Client: The target is a heme-binding protein from Pseudomonadota.

Target sequence: MTGRSRLFGGLALAVMLPATGANAAQELTLDMAETMADACYARAVEAGWLPVNITILDDGGNLKYFRRMDDAFIGSIQISQLKAKTSAMLPFSTRFVGDEIAYKDPAKPHGIQHVPGVVVFPGGLPIKLADGTPIGSIGISGATADQDEECAQAAIDAIADALQ

Starting minibinder: SEEKEKLVSYLLNGEFEEFIELAKEKGLDREDAYDILDIAANILQKILQKFPELDEDFREEFMEEYEEEAEEAIEEYLSQ

Here is the predicted structure of the unmutated complex.
Amino acid sequence: MTGRSRLFGGLALAVMLPATGANAAQELTLDMAETMADACYARAVEAGWLPVNITILDDGGNLKYFRRMDDAFIGSIQISQLKAKTSAMLPFSTRFVGDEIAYKDPAKPHGIQHVPGVVVFPGGLPIKLADGTPIGSIGISGATADQDEECAQAAIDAIADALQ
Amino acid sequence: SEEKEKLVSYLLNGEFEEFIELAKEKGLDREDAYDILDIAANILQKILQKFPELDEDFREEFMEEYEEEAEEAIEEYLSQ
């Protein structure tokens, strides 16, 4: 910063809230997270799947909301968290990362699945606004990987209006 | 534009068939398609940079693989 000229450019700019709506961009609220978890929960019960763990993170990968269905395996708690974290850091479904990046060409080994905490099987999805801006992620674990992903998708579908 | 945002979103989601379909509808040429990819790649790069778990070598490798996949889709579209 060239602020030795006694101008407060950096400070004034750093402190000023934008007059636009940048801070008014949608953030993942608790109400949204609860709605998402309710939708996945309802889908899993209706379908008769094994019980799941539901992890929802904000856009920084920090825990926003967690729900464990009764009898969900304790081991799948951490897996749901890793699926959500993977989709926060690599803002794609964990299926896409596995299918299209990690294992696309088995003749060319790719080490992405060996990054600590990266999971490359279905059940993690990013939560994005219509313009592609990620605001969070969801990870589901406890049923089959396909069912986990379906639960995550039902959760996102339940808040589709808020993502516009 | 709204159409440009949708094209960028398709690339960011890895929805390459949807990207190709809209690109055809709008008559994108090579320069337009690669401009859209540049926008998507820049956004993705910034997202990856938020996470210290992803070191620079990993981010570069991931971006290389992602861009290769997206470029294959664009070239398939342009070859039709």

All structures and binding effects here are computed predictions, not measurements.

Where does binder mutation Glu53 to Tyr stand relative to the starting design?

Consultant: Far behind in predicted binding. Glu53, in a binder loop, forms a salt bridge with target Lys85 and rests against target Met89. With tyrosine, no reliable complex emerges, possibly because a neutral ring cannot replace that charge pairing. The starting design remains the incumbent.

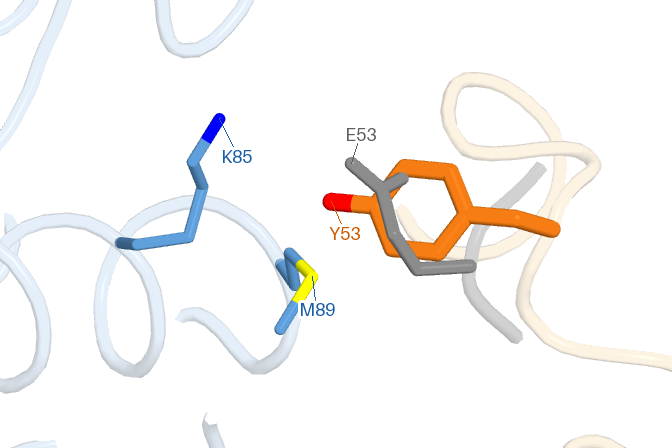
Glu53 to Tyr near target Lys85 and Met89, with the old side chain gray, the new one orange and target residues blue. Throughout, dashed lines are the polar contacts of just the one model drawn; only those that persist from model to model count as bonds in the text.

Client: Is Ile47 to His predicted to be the better binder?

Consultant: Yes, by a wide margin, and it becomes the incumbent. Histidine, in the binder's third helix, keeps isoleucine's packing against target Pro91 and Pro134 and adds a hydrogen bond to the backbone of target Ala88. A ring that both packs and bonds seems to suit this site, although some packing against target Leu90 and Phe92 disappears elsewhere.

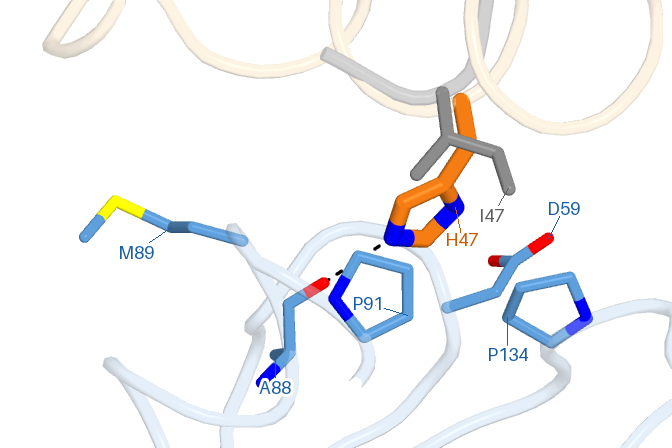
Ile47 to His near target Ala88, Pro91 and Pro134.

Client: What consequence does Lys6 to Glu have?

Consultant: Essentially none for predicted binding, so the incumbent stays. Neither residue at this first-helix position holds a lasting contact with the target, which probably explains why reversing the charge matters so little.

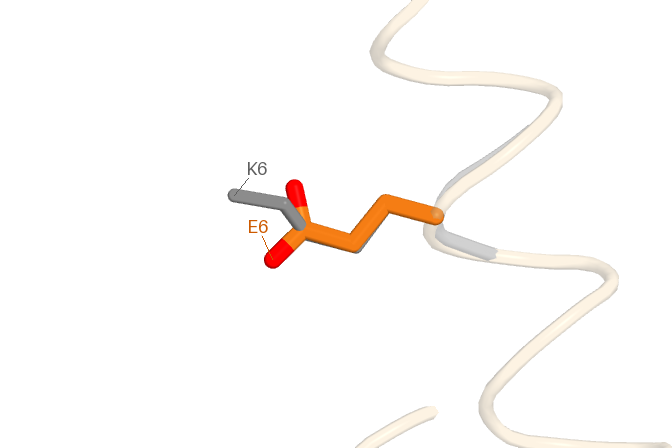
Lys6 to Glu, with no target residue close enough to show.

Client: What's the likely effect of Gly14 to Ala with Glu69 to Leu?

Consultant: Likely a gain, and both mutations join the incumbent. Loop residue Gly14 only grazes target Phe92 and Phe96, whereas alanine's methyl group nestles against them. In the fourth helix, Leu69 trades a salt bridge with target Lys104 for packing against that lysine and Phe96. Covering this aromatic patch plausibly helps, but neither mutation can be credited alone.

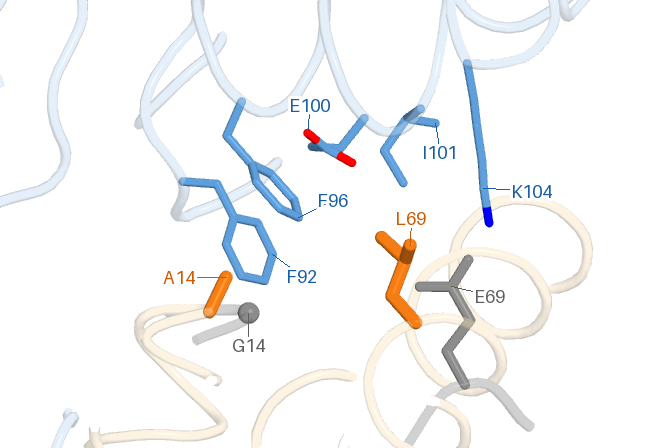
Gly14 to Ala and Glu69 to Leu near target Phe92, Phe96 and Lys104.

Client: Where does Glu5 to Arg with Glu72 to Gln stand against the incumbent?

Consultant: Level in the predictions, so neither is kept. Position 5 has no persistent target contact either way. Gln72 gives up glutamate's salt bridge and merely brushes target Lys104, suggesting that this pairing is dispensable.

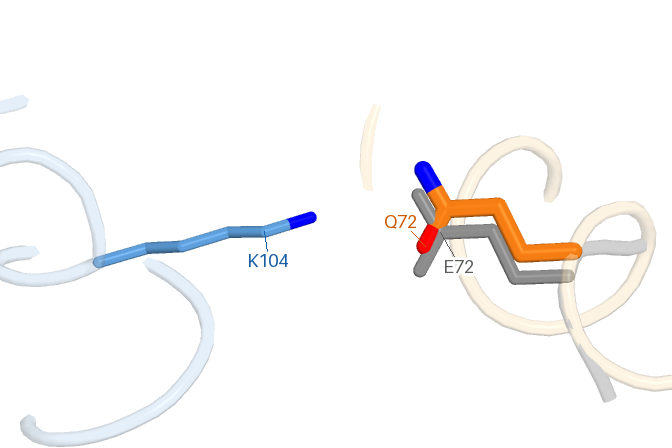
Glu72 to Gln near target Lys104.

Client: Is Glu61 to Thr predicted to bind better?

Consultant: No, comparably, and the incumbent stays. Glu61, in the fourth helix, touches and hydrogen-bonds to target His110, which the shorter threonine hardly reaches. That contact apparently contributes little.

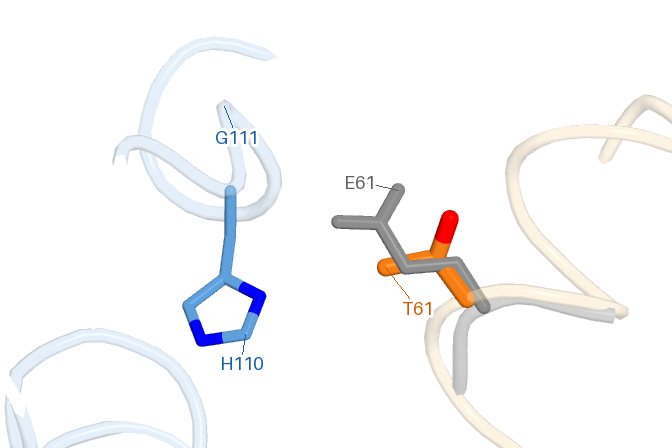
Glu61 to Thr near target His110 and Gly111.

Client: What does Phe51 to Leu do to binding?

Consultant: Predicted binding becomes much weaker, so phenylalanine stays. From its binder loop, the ring spans target Gly60, Ala88 and Met89, while leucine reaches only Met89. Binder Lys50 also loses its hydrogen bond to the backbone of target Asp59. Being hydrophobic seems insufficient here without the ring's breadth.

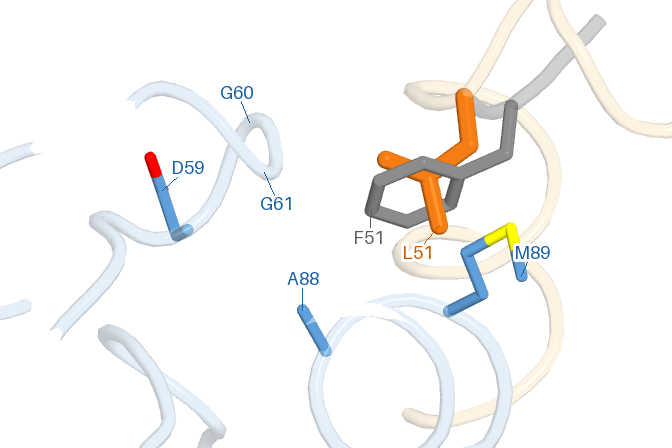
Phe51 to Leu near target Gly60, Ala88 and Met89.

Client: What's the likely effect of Leu12 to Gln with Glu53 to Tyr?

Consultant: Likely a large loss, and both are dropped. Gln12, in the first helix, retains leucine's contacts with target Lys128 and Gly132 and adds a hydrogen bond to Gly132's backbone. Tyr53 bonds to the backbone of target Pro116 but abandons target Lys85 and Met89. Its earlier showing makes tyrosine the likelier cause, though glutamine is untested alone.

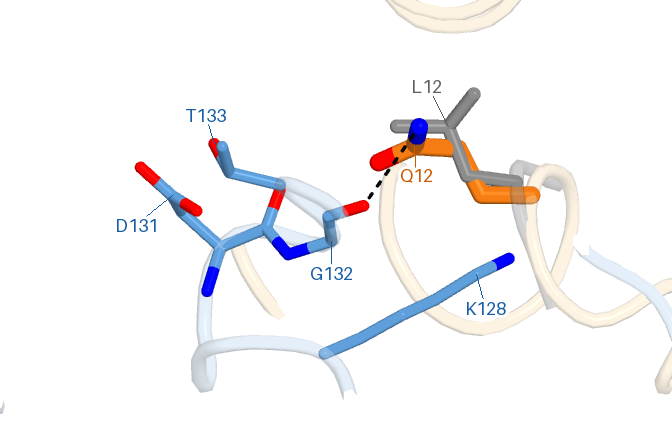
Leu12 to Gln near target Lys128 and Gly132.

Client: Where does Ile20 to Ala stand?

Consultant: Ahead in predicted binding, making it the new incumbent. Neither side chain at this second-helix position steadily touches the target, but binder Phe16 now meets target Phe96. The smaller residue may let that ring settle differently, an indirect effect the contacts cannot confirm.

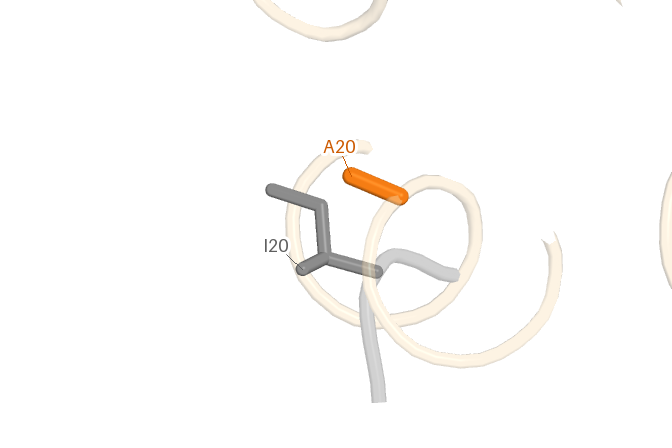
Ile20 to Ala, with no target residue within drawing range.

Client: Is Leu54 to His predicted to be the better binder?

Consultant: No, worse, so leucine stays. Both loop residues lie against target Met89, but with histidine the surrounding contacts shift: binder Glu53 leaves Met89, and binder Phe62 leaves target Ile112. A polar ring may fit this greasy surface poorly.

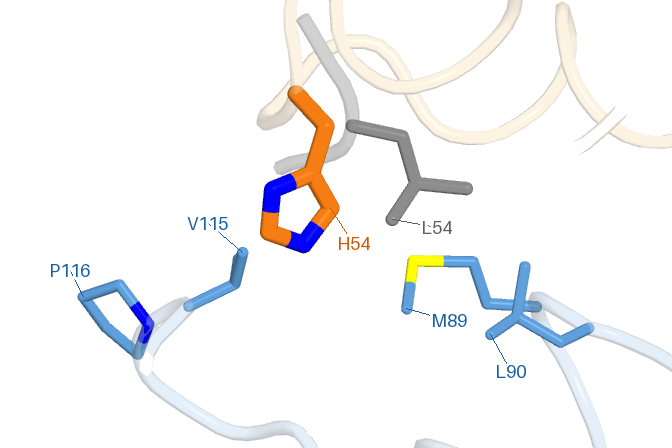
Leu54 to His near target Met89, Leu90 and Val115.

Client: What consequence does Leu48 to Lys with Glu61 to Gln have?

Consultant: Computed binding weakens, and the incumbent stays. Lys48, in the third helix, preserves contact with target Leu90 and adds a hydrogen bond to its backbone. Gln61 touches target His110 as glutamate does. Since position 61 tolerates threonine, I suspect the charge placed beside Leu90, but this candidate cannot separate the two.

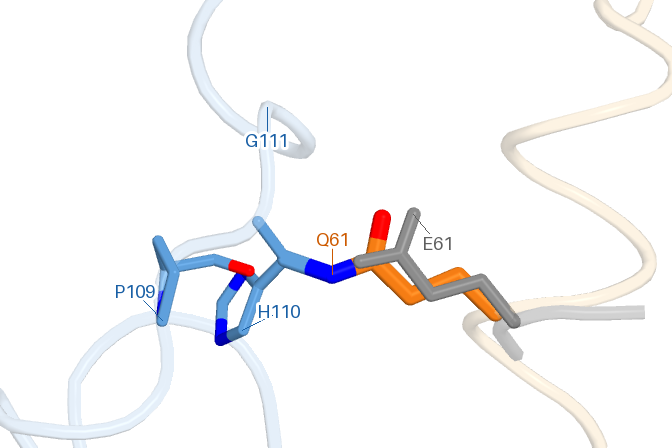
Glu61 to Gln near target Pro109, His110 and Gly111.

Client: What's the likely effect of Asn13 to Leu with Leu54 to Met?

Consultant: Likely a severe loss, so neither is kept. Asn13, in the first helix, hydrogen-bonds to target Lys128, and Leu54 lies against target Met89. The candidate has no dependable bound position. Leucine cannot make asparagine's side-chain bond, which may matter, but methionine could also contribute.

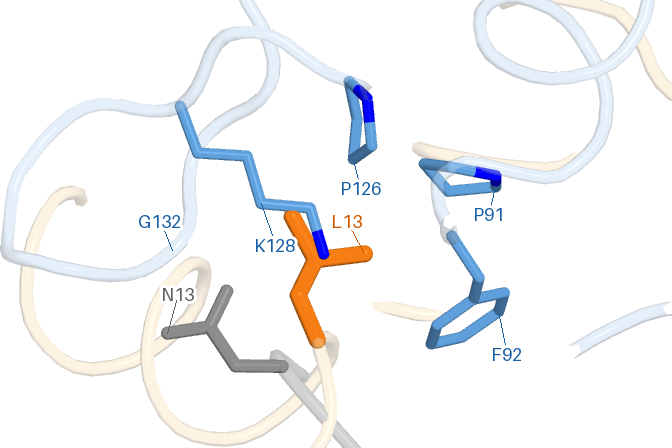
Asn13 to Leu, overlaid on the incumbent's pose, near target Pro91, Lys128 and Gly132.

Client: Where does Leu69 to Tyr stand?

Consultant: Behind the incumbent in predicted binding, so leucine stays. Tyrosine still touches target Lys104 and gains hydrogen bonds to target Glu100, but leaves target Phe96, while binder Glu72 loses its salt bridge. The new polar contacts apparently do not repay the lost hydrophobic packing.

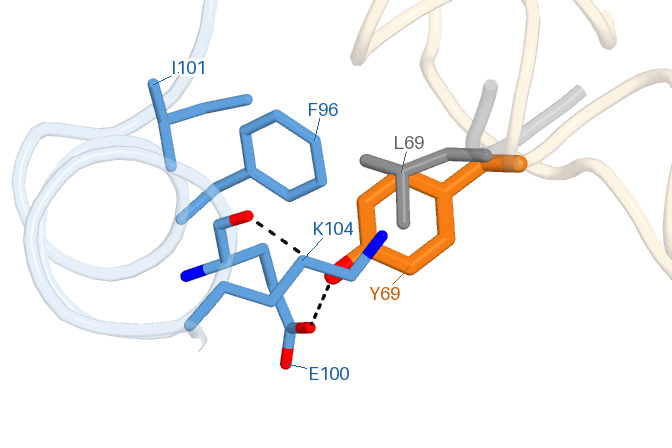
Leu69 to Tyr near target Phe96, Glu100 and Lys104.

Client: Is Glu65 to Ala with Glu68 to Ala predicted to bind better?

Consultant: No, about equally, and the incumbent stays. Ala65 still reaches target Ile101, and Ala68 gives up only a glancing touch on target Lys104. Neither fourth-helix carboxylate seems necessary.

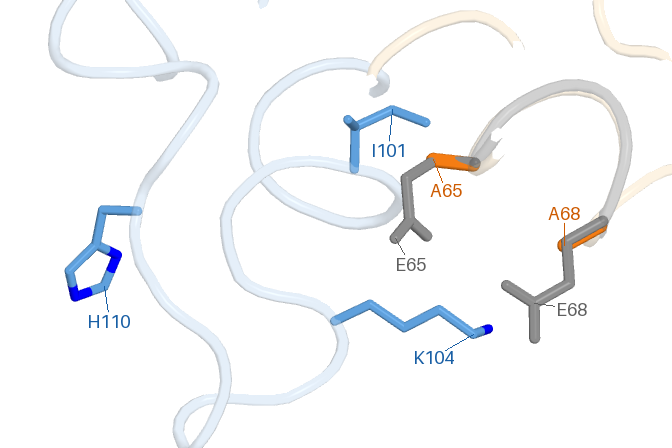
Glu65 to Ala and Glu68 to Ala near target Ile101, Lys104 and His110.

Client: What do Asn13 to Arg and Phe51 to His together do to binding?

Consultant: Predicted binding becomes weaker, so both are dropped. Arg13 exchanges the hydrogen bond to target Lys128 for packing there and bonds to the backbones of target Leu129 and Ala130. His51 keeps target Gly60 and Met89 but loses target Ala88, and it bonds to target Asp59's backbone while binder Lys50 lets go. Either mutation could be responsible.

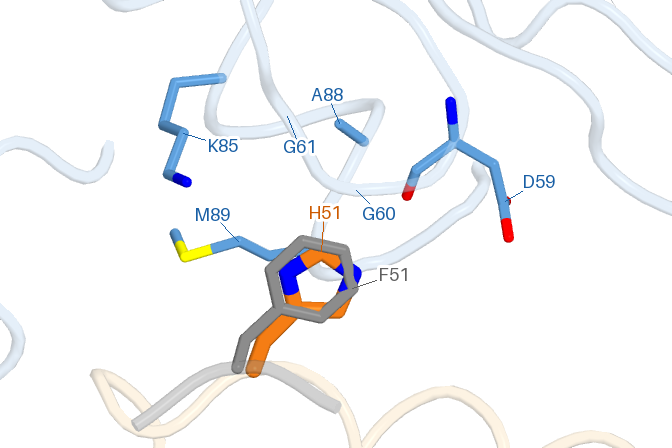
Phe51 to His near target Asp59, Gly60, Ala88 and Met89.

Client: What's the likely effect of Asn13 to Trp?

Consultant: Likely a large loss, leaving the incumbent in place. Tryptophan spreads across target Pro91, Pro126, Lys128, Gly132 and Pro134. Yet asparagine's hydrogen bond to Lys128 vanishes, as do binder Leu12's backbone bond to that lysine and binder Ser9's bond to target Ala130. The bulky ring probably disturbs this polar network.

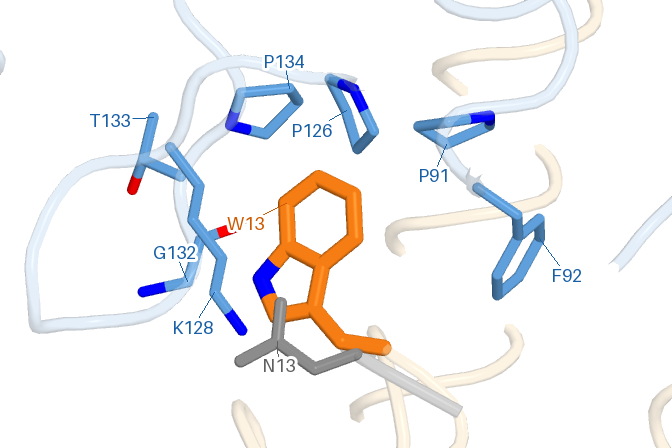
Asn13 to Trp near target Pro91, Lys128, Gly132 and Pro134.

Client: Which design is best overall?

Consultant: The one combining Gly14 to Ala, Ile20 to Ala, Ile47 to His and Glu69 to Leu. It is predicted to bind far better than the start, with a confidently modelled interface.

Final sequence: SEEKEKLVSYLLNAEFEEFAELAKEKGLDREDAYDILDIAANILQKHLQKFPELDEDFREEFMEEYEELAEEAIEEYLSQ

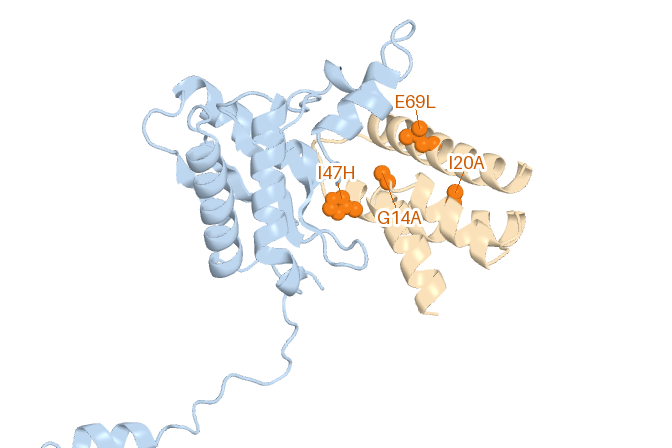
The final complex, with the target pale blue, the binder pale orange and mutated side chains as orange spheres.

Client: What does this target want from a binder?

Consultant: The predictions favor hydrophobic cover with well-placed polar anchors. Around target Ala88 to Pro91, they prefer binder His47 for packing and backbone bonding, Phe51 for its broad ring, and leucines at 48 and 54. Binder Phe58 and Phe62, never varied, extend that cover toward target Ile112. Target Phe96 suits nonpolar partners, supplied by binder Ala14, Phe16 and Leu69, perhaps helped by a small residue at 20.

They also favor keeping binder Glu53 opposite target Lys85 and the compact, polar Asn13 opposite target Lys128. Binder positions 5, 6, 61, 65, 68 and 72 appear tolerant. The predictions argue against larger residues at 13, tyrosine at 53 or 69, leucine at 51, histidine at 54, and extra hydrogen bonds bought by sacrificing established packing.